The target is a DUF4911 domain-containing protein from Sulfurovum, and the sequence used here may cover just one domain of it.

Target sequence: MPLLKEGNTDYLVIEYKGEEYQRFIALMKHLFQTTGIAAYSIYQGRDKERIQVFIQVDRMPLSEAQKRLSMITEKLKSRLPKRWKTLPSTSLPEAYNIVTLPYQKL

Starting nanobody (VHH) sequence: QVQLQESGGGLVQAGGSLRLSCAASGYTKDIVGMGWYRQAPGKEREFVAAIIFFGITNYADSVKGRFTISRDNAKNTVYLQMNSLKPEDTAVYYCAAFALRGDGLATYWGQGTQVTVSS

Predicted structure:
Amino acid sequence: MPLLKEGNTDYLVIEYKGEEYQRFIALMKHLFQTTGIAAYSIYQGRDKERIQVFIQVDRMPLSEAQKRLSMITEKLKSRLPKRWKTLPSTSLPEAYNIVTLPYQKL
Amino acid sequence: QVQLQESGGGLVQAGGSLRLSCAASGYTKDIVGMGWYRQAPGKEREFVAAIIFFGITNYADSVKGRFTISRDNAKNTVYLQMNSLKPEDTAVYYCAAFALRGDGLATYWGQGTQVTVSS
Repeated sequence: MPLLKEGNTDYLVIEYKGEEYQRFIALMKHLFQTTGIAAYSIYQGRDKERIQVFIQVDRMPLSEAQKRLSMITEKLKSRLPKRWKTLPSTSLPEAYNIVTLPYQKL
Repeated sequence: QVQLQESGGGLVQAGGSLRLSCAASGYTKDIVGMGWYRQAPGKEREFVAAIIFFGITNYADSVKGRFTISRDNAKNTVYLQMNSLKPEDTAVYYCAAFALRGDGLATYWGQGTQVTVSS
């Protein structure tokens, strides 16, 4: 599913893969619940260790979206050091800013 | 540990404005969100506004359209711009920071700053 429309996105996406996936889920839910932010969804892949978090945001350009995503992943890497993927990304052409279809909503 | 210091409270007439500030110090690298809560005499502490990760925000219904939360990442500081103040906004305002700790999140609280709105 493409995220970018004319270089802008309505979503920030964080994909986590690792054995600490239950801690990641609990952390993200705790943060959203504590702050009352409701415009999010969490999905688990066919690989149970693969988690996608979608956050709906006011439309913004790719560069702003990546800046925001890199700040959150920077804070998380020391605690959950497994593979991180964020979308949208400036390292990908616009047509390749594609989210893997969600499998199972949590 | 994280320490929070609120400032900017005071006395203001109804319809007026105040800007609260909250500066975080200590081990701030693990802060993933900040917010404001308030407590009026004889009432429970209630949520006012929160900002997580770079502009994702939430507001209590009673303050939407009047209050704006913002953050200065370079200074580890969050602000609450309060416009069109009402006597019902009178409370001690507490800053909160949500930080990664061990397996989860910890909440750190400031000492509070008094806001008094006169009619």

The site is mostly helical. One stretch of the target supplies Arg23, Leu27, His30, Leu31, Phe32, Thr34 and Thr35, and another supplies Arg68, Met71, Ile72, Lys75, Leu76 and Arg79. Loop residues Gly36, Ile37 and Val57 and strand residues Leu12, Ile55 and Gln56 complete it.

Numbering runs sequentially along each chain, with no antibody scheme. All replacements are in the binder, and each mutant is made from and compared with the working design, the best one so far. Every structure here is computed, and every verdict on binding comes from a prediction of the interface, not a measurement.

## Mutant 1: Phe53Trp + Phe98Ile

Phe53Trp + Phe98Ile, in CDR2 and CDR3 respectively, is predicted to bind better than the starting nanobody. Phe53 only grazes target Lys75, whereas tryptophan lies against target Leu31, Met71, Ile72 and Lys75 and donates a hydrogen bond to the Met71 backbone. Ile98 keeps the old contact with target Thr34 but gives up Thr35. Elsewhere, binder Ile56 leaves target Ile55, and binder Leu100 loses a backbone hydrogen bond to target Arg79. The larger ring is a plausible source of the gain, but this pair alone cannot assign credit. Both replacements are carried forward.

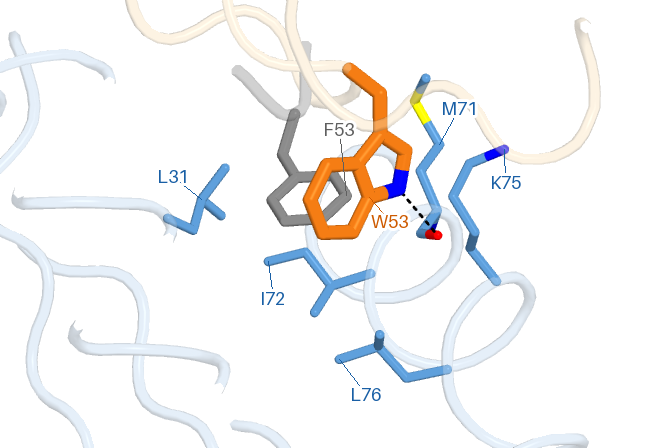
Phe53Trp beside target Leu31, Met71, Ile72, Lys75 and Leu76, with the old side chain in gray, the new one in orange and target residues in blue. These views use one predicted model apiece and draw its polar contacts as dashes; only those that persist from model to model count as bonds in the text.

## Mutant 2: Ile52Leu

Ile52Leu, in CDR2, scores above the working design and is kept. Leucine retains the contacts with target Leu31, Thr35 and Ile37 and adds Phe32, while binder Asn58 gains a contact with target Ile37. The two side chains are the same size, so moving the branch away from the backbone probably improves the fit to this largely nonpolar patch.

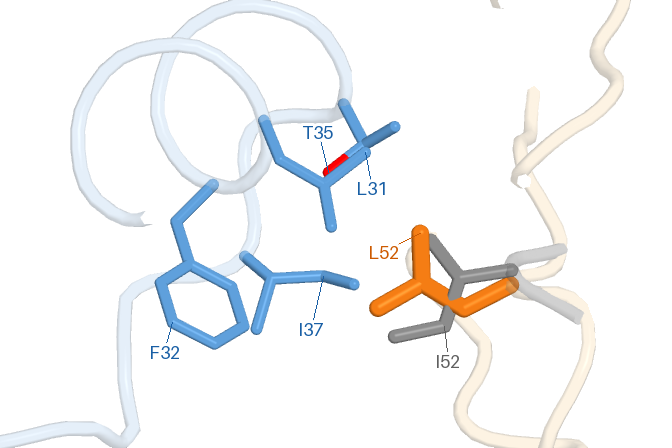
Ile52Leu among target Leu31, Phe32, Thr35 and Ile37.

## Mutant 3: Leu105Tyr

The predicted effect of Leu105Tyr, in CDR3, is strongly negative. Leucine rests against target His30 and Leu31, but the tyrosine mutant cannot be placed reliably on the target, so its contacts are unknown. A long ring with a polar tip may not fit where leucine meets the helix. Leu105 stays.

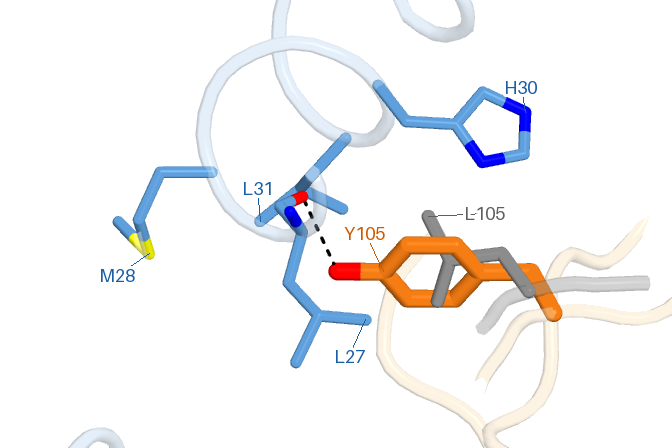
Leu105Tyr with target Leu27, Met28, His30 and Leu31.

## Mutant 4: Lys29Asp

Lys29Asp, in CDR1, is expected to help, and it joins the working design. Both residues make the same backbone hydrogen bond to target Lys75, so the contacts do not explain the gain. One possibility is that a negative charge suits the neighborhood of target Lys75 and Arg79 better than a positive one, even without a salt bridge.

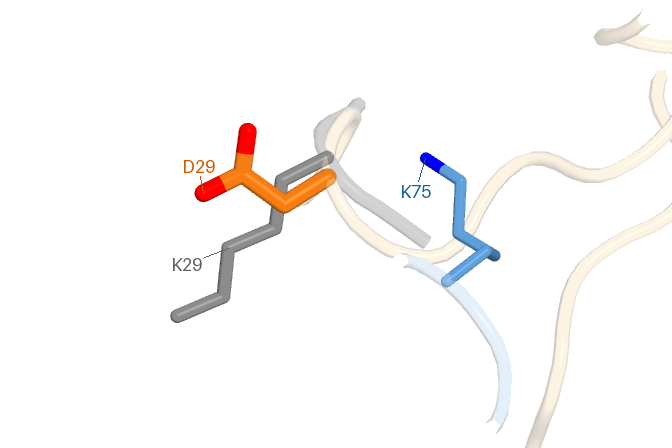
Lys29Asp next to target Lys75.

## Mutant 5: Ile56Asp + Asp103Tyr

Ile56Asp + Asp103Tyr scores far below the working design. Beforehand, Ile56 in CDR2 touches target Val57, and Asp103 in CDR3 lies against target Arg23, making a salt bridge and a backbone hydrogen bond. The mutant yields no dependable model of the complex. It puts a charge at a nonpolar contact and removes one from a charge pair, and either could be costly. Neither replacement is kept.

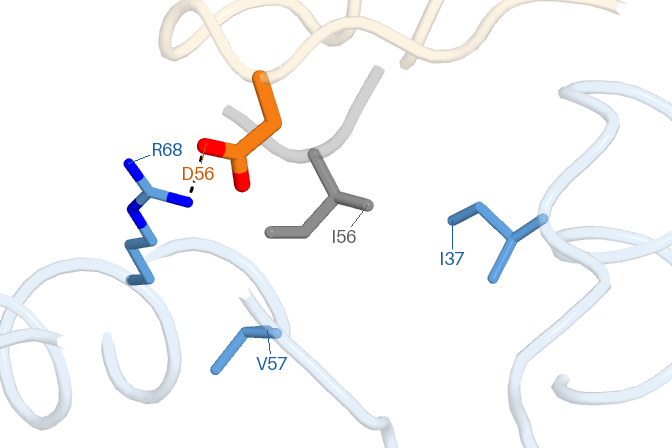
Ile56Asp with target Ile37, Val57 and Arg68.

## Mutant 6: Trp53Phe

Trp53Phe, which restores the starting residue in CDR2, is predicted to bind far worse. No trustworthy arrangement emerges to compare with the tryptophan's contacts at target Leu31, Met71, Ile72 and Lys75. Phenylalanine is smaller and has no ring NH to offer the target's Met71 backbone, which likely accounts for the loss. This single reversal shows that Trp53 matters to the prediction in its own right, and it remains.

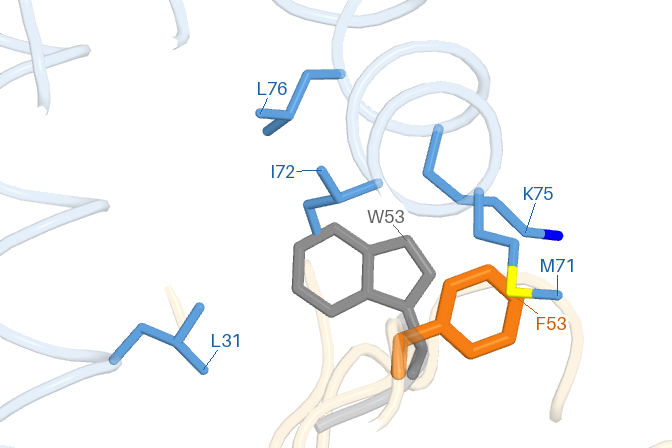
Trp53Phe beside target Leu31, Met71, Ile72, Lys75 and Leu76.

## Mutant 7: Asp103Ser

Asp103Ser, in CDR3, is expected to hurt a great deal. Serine still touches target Arg23, but the salt bridge and the backbone hydrogen bond both disappear. A new contact between binder Ile56 and target Ile37 does not make up for them. Mere contact with the arginine seems insufficient, and the acidic group may also help position the loop. Asp103 is retained.

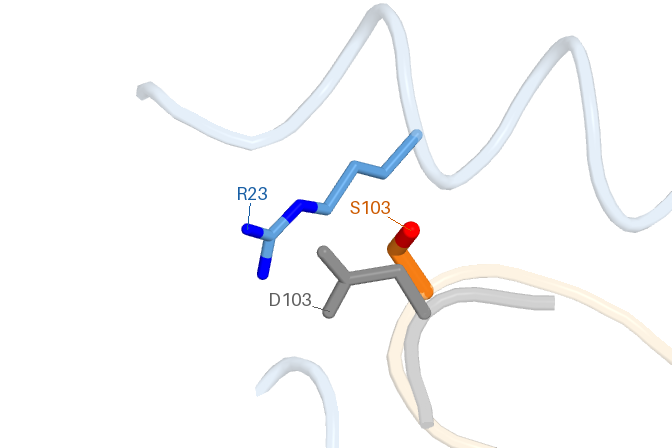
Asp103Ser next to target Arg23.

## Mutant 8: Ala50Gly

With Ala50Gly, in CDR2, the nanobody scores far below the working design. The alanine methyl group sits against target Thr35, which glycine hardly reaches, and binder Asn58 loses its hydrogen bond to that threonine's backbone. Binder Val32, Phe47 and Phe54 gain contacts with target Leu31, Gly36 and Met71 respectively, so added contacts need not mean a better design. Glycine may leave a gap or loosen the backbone, and Ala50 stays.

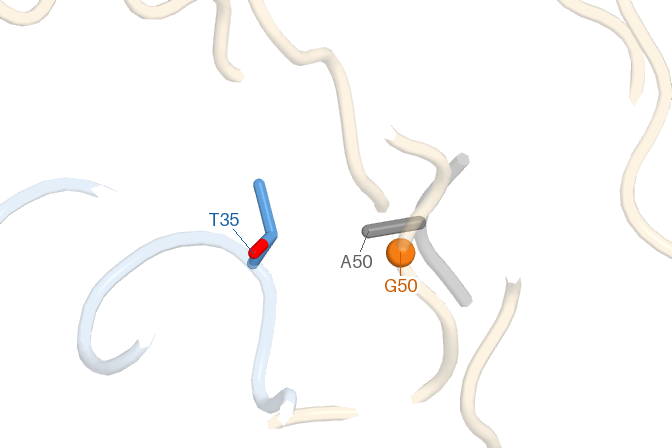
Ala50Gly next to target Thr35.

## Mutant 9: Ile56Leu

Ile56Leu, in CDR2, has a positive predicted effect and is carried forward. The side chain trades its contact with target Val57 for one with target Ile37, while binder Leu100 loses touch with target Leu76. That exchange does not obviously explain the gain, though leucine's shape may sit more comfortably against this nonpolar part of the site.

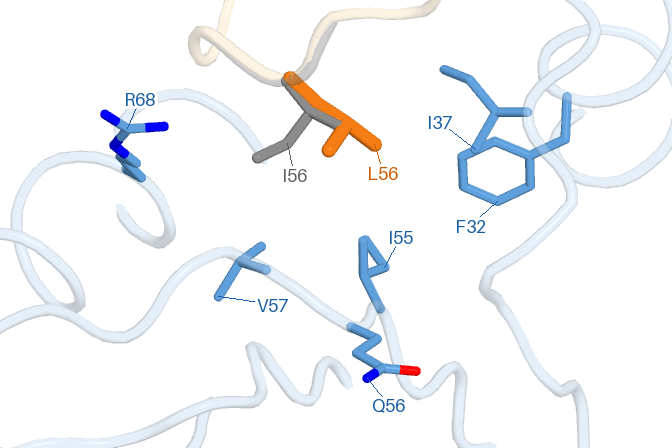
Ile56Leu with target Phe32, Ile37, Ile55, Gln56, Val57 and Arg68.

## Mutant 10: Leu52Phe

The CDR2 mutant Leu52Phe is predicted to bind much worse. Leucine nestles among target Leu31, Phe32, Thr35 and Ile37, whereas the phenylalanine version has no reliable placement. Since leucine also outperforms isoleucine here, the patch appears to select for shape as well as nonpolar character, and a rigid ring is probably too bulky. The working design keeps Leu52.

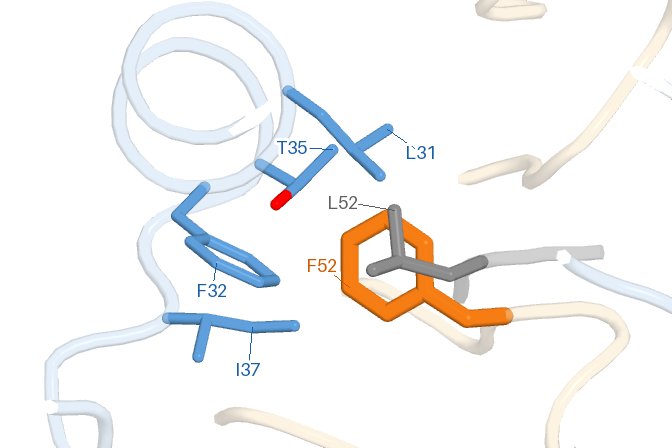
Leu52Phe among target Leu31, Phe32, Thr35 and Ile37.

## Mutant 11: Thr107Val

Thr107Val, in CDR3, leaves predicted binding about the same. Threonine and valine are similar in shape, and each only brushes target Thr34. Exchanging a hydroxyl for a methyl group probably matters little at the rim of the interface. The replacement is not adopted.

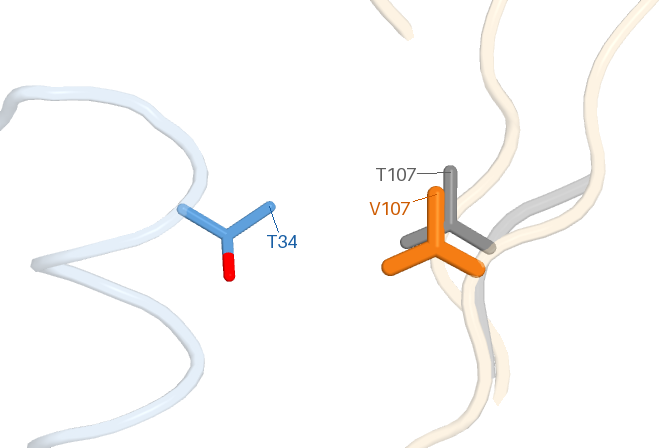
Thr107Val near target Thr34.

## Mutant 12: Trp53Phe + Asp103Ser

Together, Trp53Phe + Asp103Ser have a strongly negative predicted effect. In CDR2, phenylalanine still meets target Met71, Ile72 and Lys75 but loses Leu31 and the hydrogen bond to Met71. In CDR3, serine stays against target Arg23 without the backbone hydrogen bond. Each replacement has already scored far lower alone, so both probably contribute, and both are discarded.

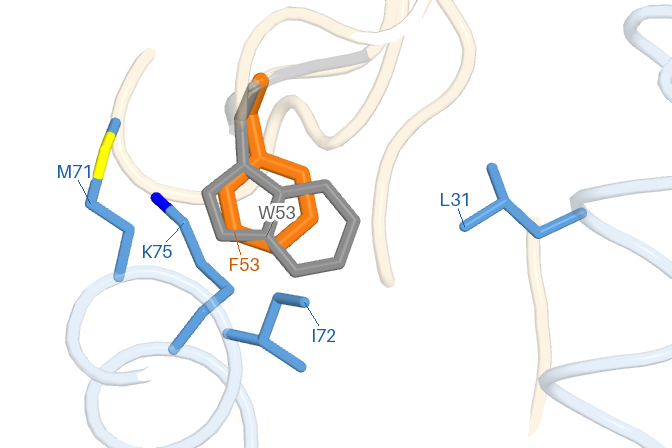
Trp53Phe with target Leu31, Met71, Ile72 and Lys75.

## Mutant 13: Leu56Glu

Leu56Glu, in CDR2, is expected to hurt badly. Leucine leans on target Ile37, and with glutamate the complex is too uncertain to read contacts from. Drawing a charged group out of water against a nonpolar side chain is costly, which could explain this result and would also fit the earlier pair containing Ile56Asp. Leu56 remains.

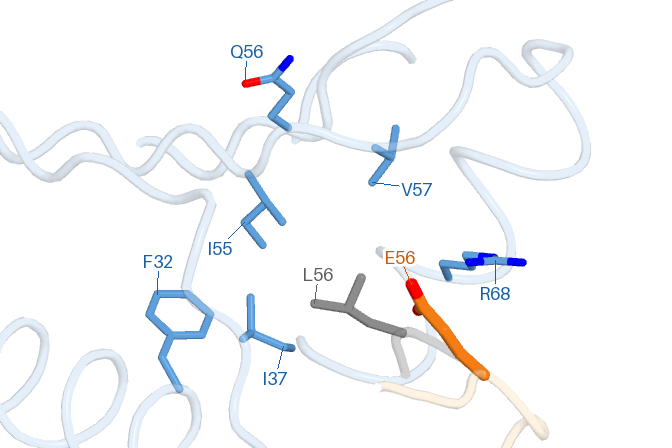
Leu56Glu with target Phe32, Ile37, Ile55, Gln56, Val57 and Arg68.

## Mutant 14: Arg101Gln

Arg101Gln, in CDR3, scores about level with the working design, which keeps its arginine. Either residue makes only glancing contact with target Arg79. Removing a positive charge near another might seem useful, but this side chain appears too loosely involved for that to count.

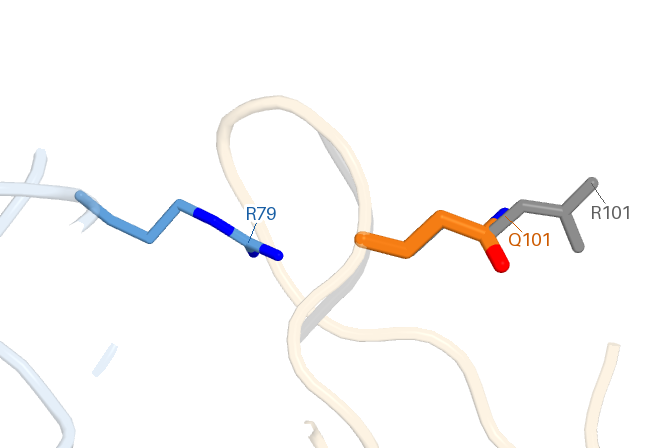
Arg101Gln near target Arg79.

## Mutant 15: Trp53Phe + Leu56Gly

The double CDR2 mutant Trp53Phe + Leu56Gly is predicted to bind far worse and is set aside. It removes both the ring NH that bonds to target Met71 and the side chain that meets target Ile37, and no convincing complex is modelled. Trp53Phe could account for the drop by itself, so the effect of glycine is unresolved.

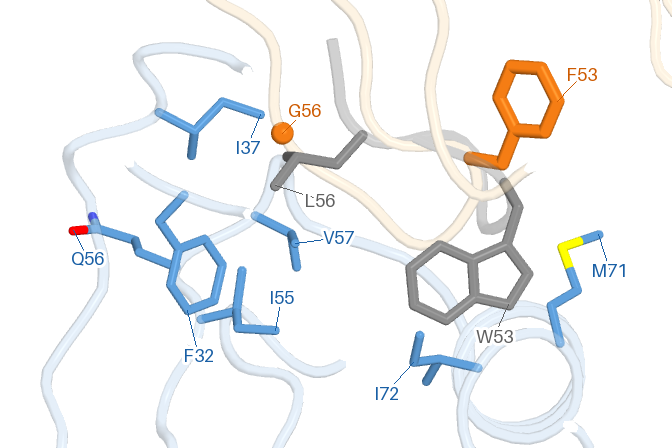
Trp53Phe + Leu56Gly with target Phe32, Ile37, Ile55, Gln56, Val57, Met71 and Ile72.

## Mutant 16: Trp53Phe

Trp53Phe, now made alone with Leu56 in place, scores far below the working design. Phenylalanine keeps contact with target Met71, Ile72 and Lys75 but loses Leu31 and the hydrogen bond to the Met71 backbone. Binder Val32 and Asn58 pick up target Leu31 and Gly36 respectively, while binder Asp103 no longer rests against target Arg23. Tryptophan's reach and its hydrogen bond may both matter, and it stays.

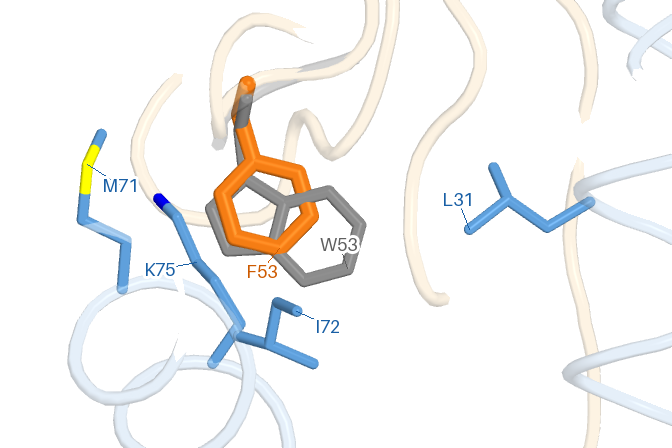
Trp53Phe beside target Leu31, Met71, Ile72 and Lys75.

## The final design

The best design overall is mutant 9, which carries Lys29Asp + Ile52Leu + Phe53Trp + Ile56Leu + Phe98Ile. It is predicted to bind far better than the starting nanobody, and its interface is modelled with confidence.

Final sequence: QVQLQESGGGLVQAGGSLRLSCAASGYTDDIVGMGWYRQAPGKEREFVAAILWFGLTNYADSVKGRFTISRDNAKNTVYLQMNSLKPEDTAVYYCAAIALRGDGLATYWGQGTQVTVSS

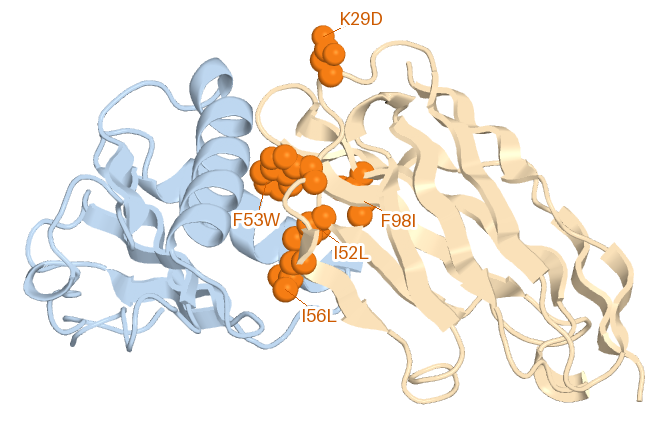
The whole final complex, with the target in pale blue, the binder in pale orange and side chains that differ from the start as orange spheres.

## What this target wants from a binder

The predictions favor a closely fitted, nonpolar CDR2. Tryptophan at binder position 53 spans target Leu31, Met71, Ile72 and Lys75 and adds a hydrogen bond. Leucine is the best residue tried at both 52 and 56, near target Ile37, and alanine at 50 supplies a methyl group against target Thr35. In CDR3, leucine at 105 covers target Leu27, His30 and Leu31. Binder Ile98 is never tested alone, so its value is unknown.

Near the target's basic residues, the predictions favor aspartate at binder positions 29 and 103. In the final model Asp103 holds target Arg23 through contact and a backbone hydrogen bond, without the earlier salt bridge. Binder Asp30 pairs with target Arg79, and binder Tyr37 and Asn58 bond to the target backbone from Thr34 to Gly36, though none of these three is varied.

The predictions argue against aromatic bulk at binder positions 52 and 105, phenylalanine at 53, glycine at 50, a negative charge at 56 and serine at 103. The replacements tried at rim positions 101 and 107 are expected to make little difference.